# Fitting a minibinder to a CheB-type methylesterase domain

How can a small protein cover an oily patch bordered by charged side chains and exposed backbone? This is the problem posed by the CheB-type methylesterase domain of the protein-glutamate methylesterase/protein-glutamine glutaminase from Syntrophotalea carbinolica. All structures and binding effects described here are computed, not measured.

Target sequence: AESTDKVIAIGASTGGTEAIRKIIAQFPATMPGVVIVQHMPAGFTRLFAERLNQLCAMEVKEAATGDRIMPGRVLIGPGGFHMKVVRSGGFYQVRCEPGPPVKGHCPSVDVMMHSVAKHVGGNAIGVMLTGMGSDGAEGMRAMREAGARNLAQDEASCVVFGMPKVAYEMGGAHSLVSLDSMAPRIVDLLSER

Starting binder, 63 residues: MSKEREYLEAMLKVVREKIKKTKNPKDLKQYKDLEKKIVKGIGSKDAEEHFNPIFDLFLKIVF

The two are predicted to dock like this:
Amino acid sequence: AESTDKVIAIGASTGGTEAIRKIIAQFPATMPGVVIVQHMPAGFTRLFAERLNQLCAMEVKEAATGDRIMPGRVLIGPGGFHMKVVRSGGFYQVRCEPGPPVKGHCPSVDVMMHSVAKHVGGNAIGVMLTGMGSDGAEGMRAMREAGARNLAQDEASCVVFGMPKVAYEMGGAHSLVSLDSMAPRIVDLLSER
Amino acid sequence: MSKEREYLEAMLKVVREKIKKTKNPKDLKQYKDLEKKIVKGIGSKDAEEHFNPIFDLFLKIVF
């Protein structure tokens, strides 16, 4: 059976911790589940999640295999592991497994976003934030082809306009949105269905 | 030793690697200023009270 639950999938690198903080801190506790890959090494993703948890209405935690994606919860991909979204019965969960770097990264945004395209499809919203390189662009394109609605951070508000630029130019994101407008735009997209 | 001091030491290692590899003078100054704050925090008897401001800055400029 197909789930109708919404999932928000966010990718980021250089400058991303501040961008993520600004967006997530605006979310009410009623938001759909959020999965985030921020390029970050092992040992710091737990602390990053704990810091966000202190600042946000949503629960923010470092993801572990078996964690449910559910309203009011943000799951941060653990440094050193790839995080994938999977279906388990009528719910979405994450699986976190070590593996070779993808485009030099573990966690990789592409690994997470391809799994979102496969298992969530049109119930997903994809967001690509500031970062160097191109990780996540292919996954975001796959998400869009599966029916997701995708946004990328605009050049003026990025620390590094790399990952969002490539995601937009490859046709993964359909619009570029300033950081200040990102949270309200995501909320508006949730209301449009 | 507190967990905060252990994390400050881990951050210090990362910042020092950034310093070795960074050639841009503005970025280098930011990393060196952060290095000084981390070292001061490690040496403080109140490391736990200073941890969050140092960690917030580390997250902002290193990642």

On the target, Met40, Pro41, Phe44, Leu47 and Phe48 form the nonpolar surface, with Arg21, Arg46, Arg51 and the stretch from Gly15 to Thr17 around it. The binder meets this site with its first and third helices and its terminal residue.

Each round edits the template, meaning the best design so far, and is judged against it. Edited residues always belong to the binder, and their contact partners to the target.

## Round 1

Problem: Binder Val14 and Phe58 rest on target Phe44, which Ala10 grazes. Terminal Phe63 touches Met40, Pro41 and Phe44 and hydrogen-bonds to Gly15, backbone to backbone. What follows from p.Ala10Leu, p.Val14Phe, p.Phe58Lys and p.Phe63Tyr?

Solution: Predicted binding is greatly reduced. No reliable pose emerges, so contacts offer no explanation, and no single edit can be blamed.

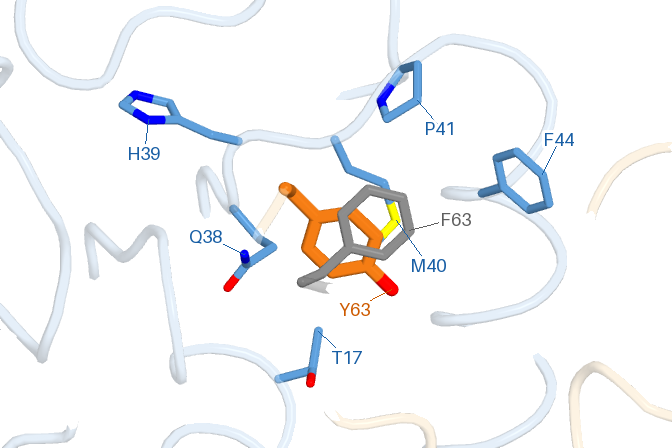
The p.Phe63Tyr edit is overlaid on the template's pose, old side chain gray and new orange, with target residues including Met40, Pro41 and Phe44 in blue. The close-ups each come from a single predicted structure, whose polar contacts are dashed; the text goes by what most predictions agree on, which may be fewer bonds.

## Round 2

Problem: What does p.Phe63Trp do alone, enlarging the ring that lies against target Met40, Pro41 and Phe44?

Solution: The variant badly underperforms in silico. Again the binder cannot be placed with confidence; the indole may be too bulky to sit comfortably here.

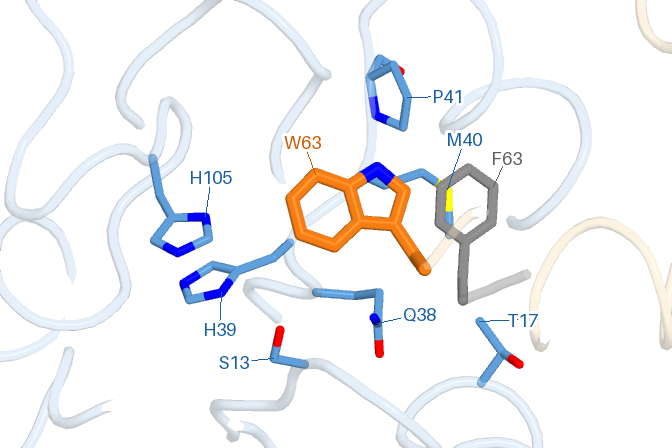
The p.Phe63Trp edit is shown near target Gln38, Met40 and Pro41.

## Round 3

Problem: Tyr7, in the binder's first helix, leans on target Leu47. How does p.Tyr7Asp fare?

Solution: Predicted binding is greatly improved, and this becomes the template. Asp7 still touches Leu47 and adds a salt bridge to target Arg46, while binder Asn52 gains a hydrogen bond to target Gln54. A carboxylate probably suits this positively charged rim better than a large ring does.

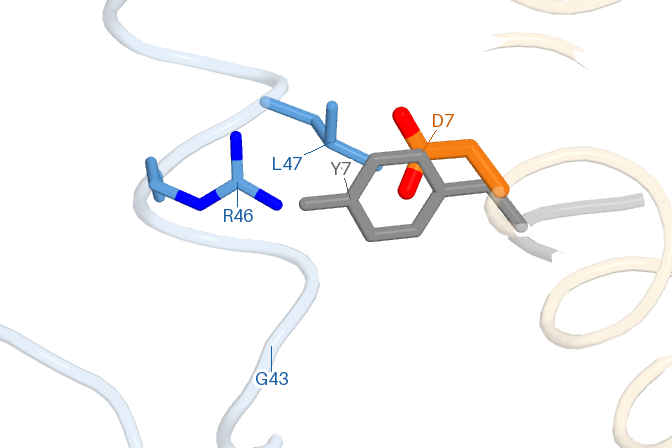
Target Gly43, Arg46 and Leu47 appear beside p.Tyr7Asp.

## Round 4

Problem: Binder Asp7 now pairs with target Arg46 and touches Leu47. What is the effect of p.Asp7Val?

Solution: The predicted effect is negative, so Asp7 stays. Valine keeps the Leu47 contact but cannot form the salt bridge. Binder Ala10 also loses its packing against target Phe44, and Asn52 its bond to Gln54. This suggests that aspartate contributes through charge as well as small size.

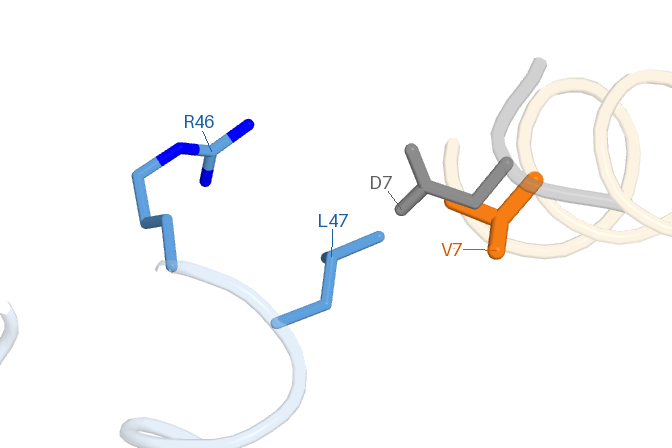
The p.Asp7Val edit is drawn with target Arg46 and Leu47.

## Round 5

Problem: Met11, in the first helix, contacts target Phe44, while Asp56, in the third, forms a salt bridge with Arg51. What happens with p.Met11Leu and p.Asp56Glu?

Solution: The pair is computed to be strongly unfavorable and is dropped. Both new residues keep their partners, although binder Ala10 slips off Phe44. Such modest contact changes do not explain so large an effect.

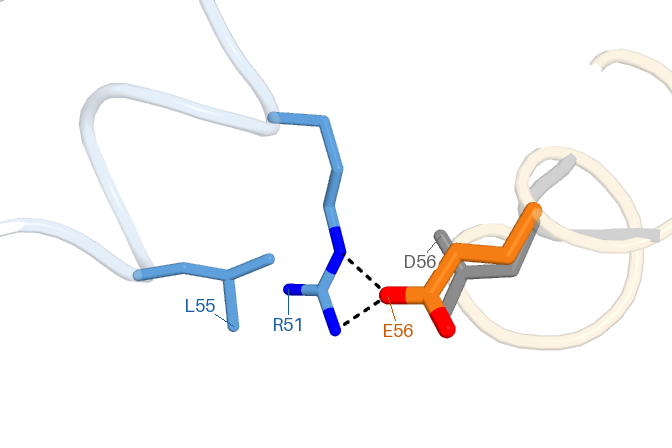
The p.Asp56Glu edit appears with the target's Arg51 and Leu55.

## Round 6

Problem: Along the third helix, Asn52 meets target Arg51 and Gln54, Phe55 covers Leu47, Phe48 and Arg51, and Phe58 touches Phe44. Beyond it, Phe63 engages Gly15, Met40, Pro41 and Phe44. How do p.Asn52Leu, p.Phe55Tyr, p.Phe58Tyr and p.Phe63Leu perform together?

Solution: They underperform by a wide margin in silico, and the template stands. The binder adopts a different pose: Leu52 and Tyr55 move onto target Pro41 and Phe44, Tyr58 skims Thr17, and Leu63 lands by Thr17, Arg21, Phe48 and Arg51. Changing so much of one face plausibly undoes its original fit.

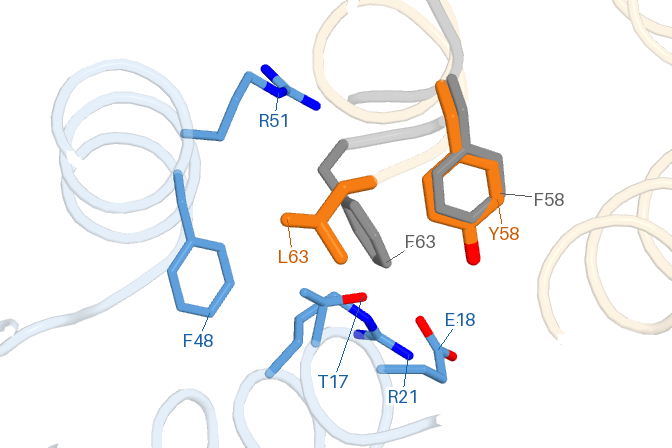
With the old binder overlaid on the new pose, p.Phe63Leu and p.Phe58Tyr appear near target Thr17, Arg21, Phe48 and Arg51.

## Round 7

Problem: Binder Asp7 contacts target Arg46 and Leu47, Val14 meets Phe44, Leu59 lies on Thr17 and Phe48, and Phe63 engages Gly15, Met40, Pro41 and Phe44. What comes of p.Asp7Thr, p.Val14Leu, p.Leu59Thr and p.Phe63Met?

Solution: Predicted binding is sharply reduced, and none is kept. Leu14 still reaches Phe44, but Thr7 lacks the salt bridge, Thr59 loses Phe48, and Met63 loses Phe44. Several losses may add up, though their shares cannot be separated.

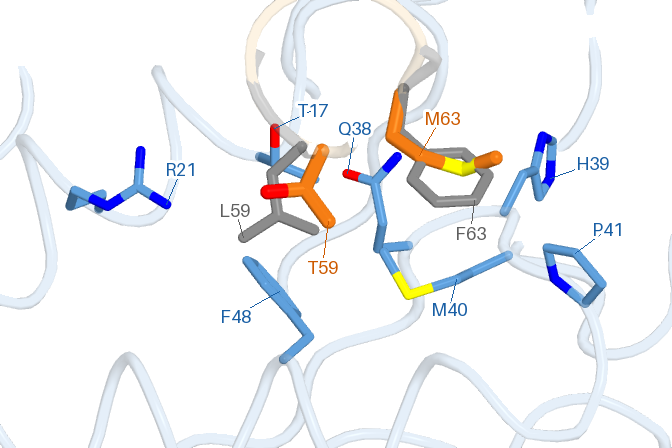
The edits p.Phe63Met and p.Leu59Thr are shown with target Thr17, Met40, Pro41 and Phe48.

## Round 8

Problem: Binder Phe55 covers target Leu47, Phe48 and Arg51, while Phe63 bonds to Gly15 and touches Met40, Pro41 and Phe44. What do p.Phe55Tyr and p.Phe63Ile bring?

Solution: The predicted effect is strongly negative, leaving the template as it is. Tyr55 loses Phe48, and Ile63 loses Gly15 and Phe44. Binder Leu59 also gives up Phe48 and its backbone bond to Thr17, suggesting that the end of the helix sits less snugly.

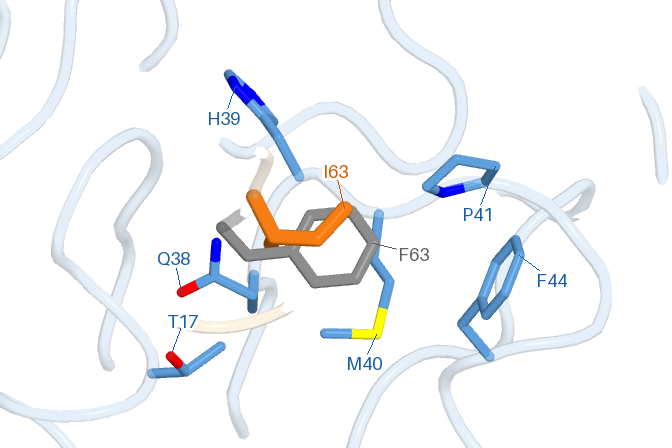
Target Thr17, Met40, Pro41 and Phe44 are drawn around p.Phe63Ile.

## Round 9

Problem: How does p.Phe55Trp fare alone, replacing the ring against target Leu47, Phe48 and Arg51?

Solution: It is computed to be unfavorable and is set aside. Trp55 keeps those partners and also reaches Phe44, so lost contacts are not the explanation. Its bulk may strain the surrounding packing.

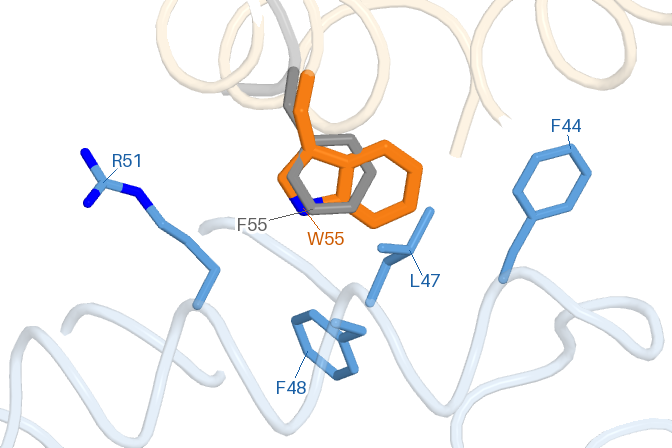
The p.Phe55Trp edit faces target Phe44, Leu47, Phe48 and Arg51.

## Round 10

Problem: What does p.Phe63Leu do by itself, at the terminus that meets target Gly15, Met40, Pro41 and Phe44?

Solution: Predicted binding is reduced, and the edit is discarded. Leu63 touches Met40 and Phe44 but loses Pro41 and the Gly15 bond. A flat ring probably fits against proline better and helps position the terminal backbone.

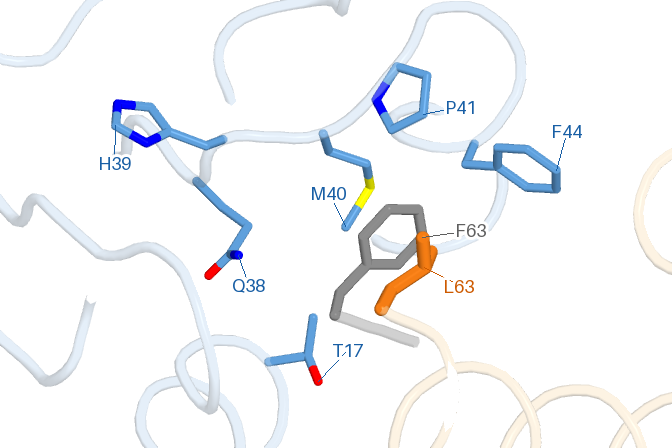
The p.Phe63Leu edit is seen beside target Met40, Pro41 and Phe44.

## Round 11

Problem: Ala10, in the first helix, rests on target Phe44, and Phe63 engages Gly15, Met40, Pro41 and Phe44. What results from p.Ala10Ser with p.Phe63Tyr?

Solution: The variant outperforms the template in silico and replaces it. Ser10 stays on Phe44. Tyr63 leaves Phe44 but keeps Met40 and Pro41, and it now has backbone hydrogen bonds with Gly15, Gly16 and Gln38. These may outweigh the loss of binder Asp7's salt bridge, although neither edit is tested alone. Evidently Tyr63, also present in round 1, can be accommodated in other company.

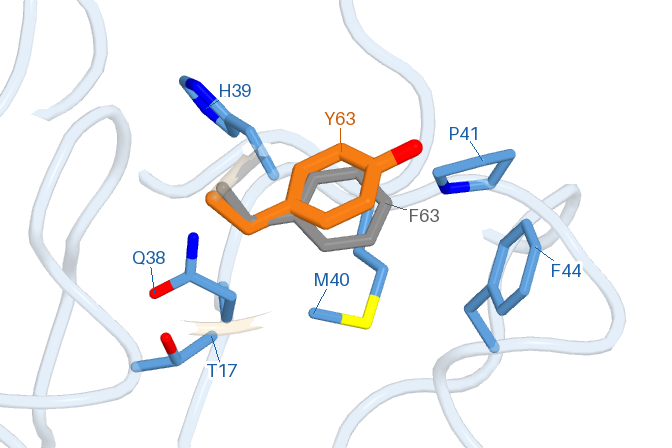
The p.Phe63Tyr edit appears among target Gln38, Met40, Pro41 and Phe44.

## Round 12

Problem: Val62, late in the third helix, has no stable contact with the target. What does p.Val62Leu do?

Solution: Predicted binding is essentially unchanged, so the template stays. Leu62 finds no partner either. Binder Phe51 gains a contact with target Leu47, and Tyr63 a backbone bond with Thr17, without evident benefit.

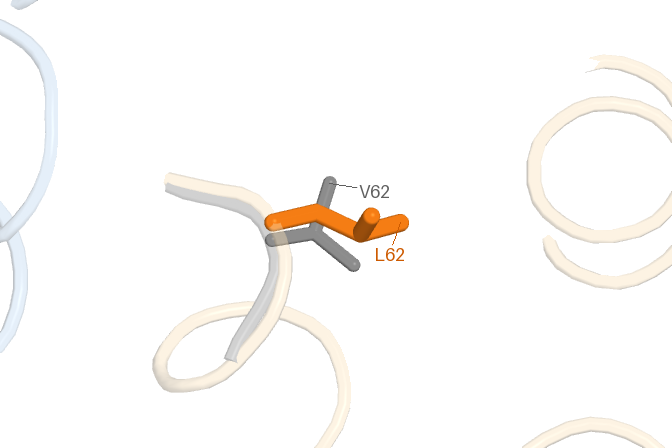
The p.Val62Leu edit is shown with no target residue near enough to draw.

## Round 13

Problem: Tyr31 in the second helix and Ile54 and Val62 in the third lack lasting target contacts, whereas Phe55 covers Leu47, Phe48 and Arg51. How do p.Tyr31Leu, p.Ile54Val, p.Phe55Leu and p.Val62Leu fare?

Solution: The predicted effect is positive, and all four enter the template. Of these, only Leu55 touches the target, at Leu47 and Arg51. Binder Asp7 regains its bridge to Arg46, Phe51 meets Leu47, and Leu59 reaches Met40. A smaller residue at position 55 might let the helix settle, but changes within the binder could matter as much.

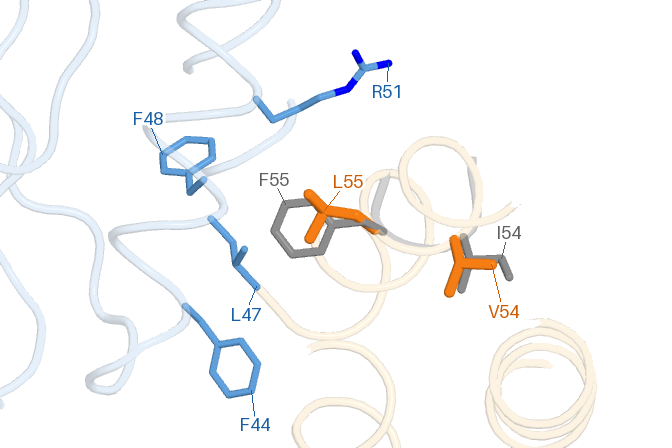
The edits p.Phe55Leu and p.Ile54Val are drawn with target Phe44, Leu47, Phe48 and Arg51.

## Round 14

Problem: Binder Leu59 nestles among target Thr17, Met40 and Phe48, with a backbone hydrogen bond to Thr17. What follows from p.Leu59Ser?

Solution: The edit is computed to be highly unfavorable, so Leu59 remains. Serine keeps Thr17, including the bond, but loses Met40 and Phe48, and binder Phe51 leaves Leu47. A short polar side chain probably leaves this nonpolar space unfilled.

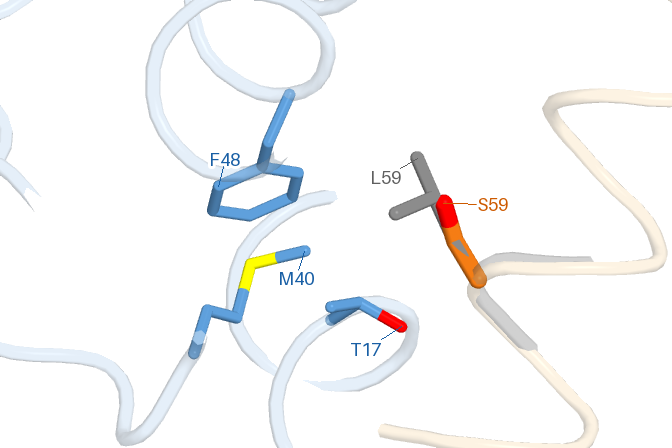
Target Thr17, Met40 and Phe48 are shown around p.Leu59Ser.

## Round 15

Problem: Binder Val14 touches target Phe44, while Ile38, in the second helix, has no regular target partner. What happens with p.Val14Ala and p.Ile38Ala?

Solution: The predicted effect is about neutral, and neither is adopted. Ala14 still reaches Phe44. Binder Met11 gains Leu47 as Phe51 loses it, Asp56 loses a salt bridge to Arg21, and Lys60 parts from Glu18. Those contacts may be minor, or their loss offset.

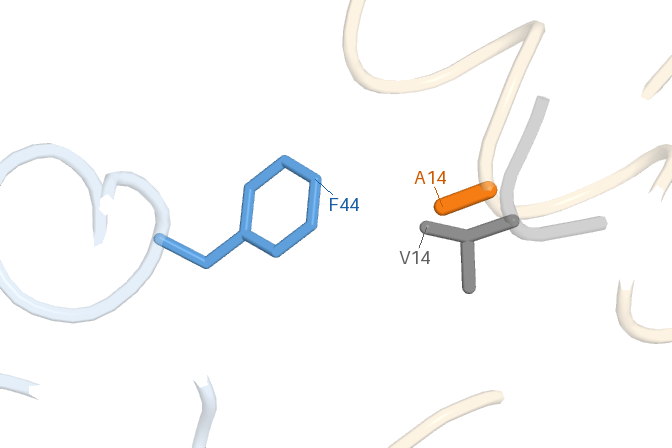
The p.Val14Ala edit is drawn beside target Phe44.

## Round 16

Problem: Ile61, in the third helix, makes no persistent target contact. How does p.Ile61Leu perform?

Solution: It roughly matches the template in silico and is not carried forward. Leu61 also stays clear of the target, which likely explains why exchanging these isomers matters little.

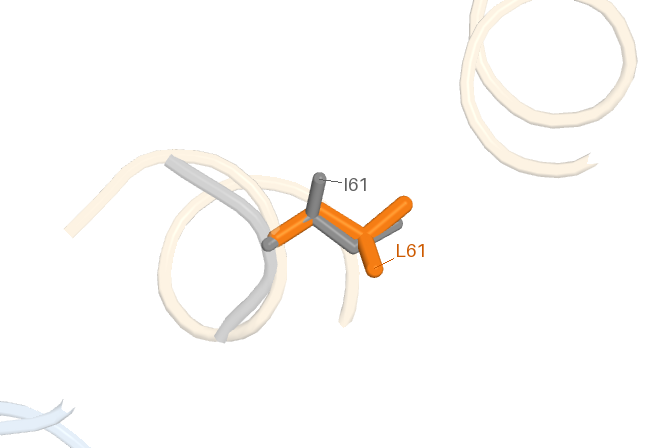
The p.Ile61Leu edit appears without target residues, none being close enough.

## Round 17

Problem: Binder Asp7, Phe51 and Leu55 all touch target Leu47, with Asp7 also bridging to Arg46 and Leu55 meeting Arg51. Tyr63 engages Gly15, Gly16, Gln38, Met40 and Pro41. What comes of p.Asp7Glu, p.Phe51Tyr, p.Leu55Val and p.Tyr63Trp?

Solution: Predicted binding is greatly reduced, and the template holds. Glu7 keeps the bridge but loses Leu47, Tyr51 only brushes Leu47, and Val55 loses Arg51. Trp63 gains Phe44 but gives up the Gln38 bond. Round 2 makes tryptophan a suspect, though the thinner packing elsewhere may contribute.

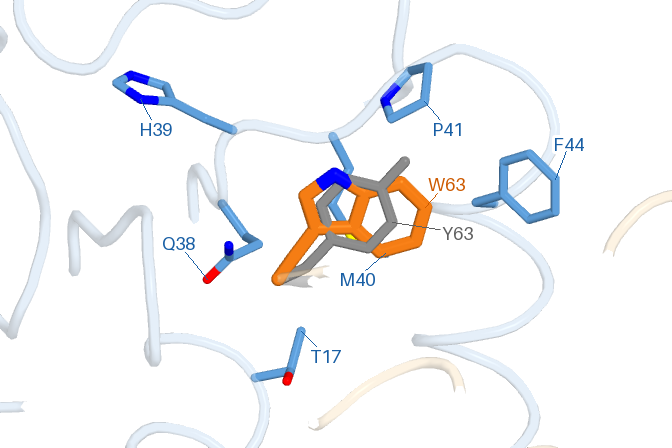
The p.Tyr63Trp edit is shown with target Gln38, Met40, Pro41 and Phe44.

## Round 18

Problem: Binder Val14 lies against target Phe44, and Lys45 sits in a binder loop without a stable target contact. What do p.Val14Ala and p.Lys45Glu do?

Solution: They leave predicted binding about unchanged, and the template is retained. Ala14 keeps Phe44, which binder Tyr63 now touches too, and Glu45 finds no partner. As in round 15, alanine seems sufficient at position 14.

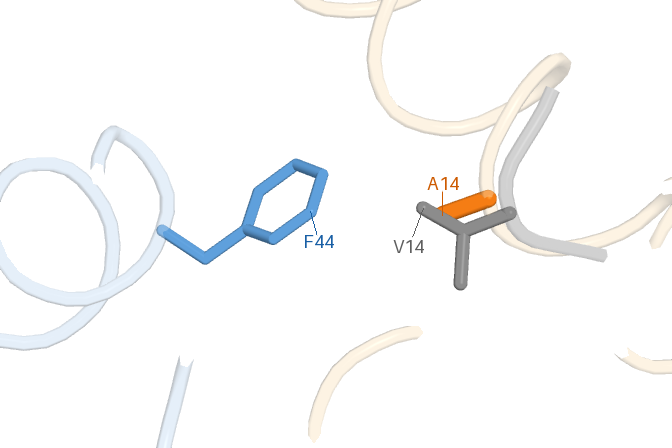
Target Phe44 appears next to p.Val14Ala.

## What this target wants from a binder

The best design is the template from round 13, which far outperforms the start in silico and has a confidently predicted interface. It carries p.Tyr7Asp, p.Ala10Ser, p.Tyr31Leu, p.Ile54Val, p.Phe55Leu, p.Val62Leu and p.Phe63Tyr.

Final sequence: MSKEREDLESMLKVVREKIKKTKNPKDLKQLKDLEKKIVKGIGSKDAEEHFNPVLDLFLKILY

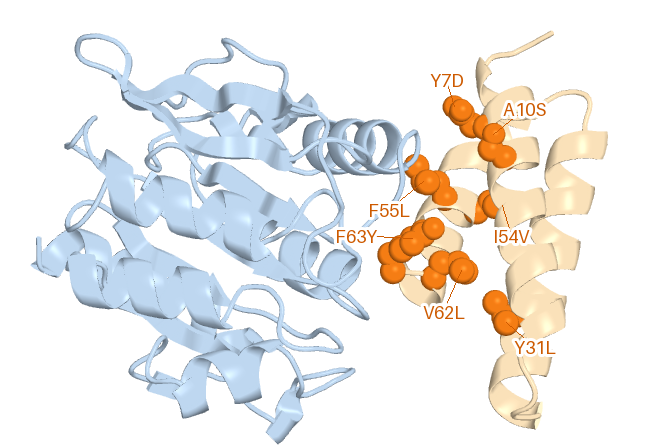
The whole final complex shows the target in pale blue and the binder in pale orange, with side chains that differ from the start as orange spheres.

The predictions favor a nonpolar center with well-matched side-chain sizes. Binder position 59 suits leucine, which reaches target Met40 and Phe48. Position 55 accepts leucine or phenylalanine over target Leu47. Binder Phe58 and small residues at positions 10 and 14 cover target Phe44. At position 63, the favored side chain is a single aromatic ring, tyrosine in the best design, lying on target Met40 and Pro41 while the backbone bonds near Gly15.

At the rim, the predictions favor aspartate at binder position 7, facing target Arg46, the only gain traced to a single edit. Binder Asp56 pairs with target Arg21 and Arg51, and binder Asn52 bonds to target Gln54, although neither position is tested alone.

The computed results argue against tryptophan at binder positions 55 and 63, leucine at 63, serine at 59, and tyrosine or valine at 7. They also counsel care with conservative changes at the interface, since p.Met11Leu with p.Asp56Glu keeps the same partners yet greatly reduces predicted binding.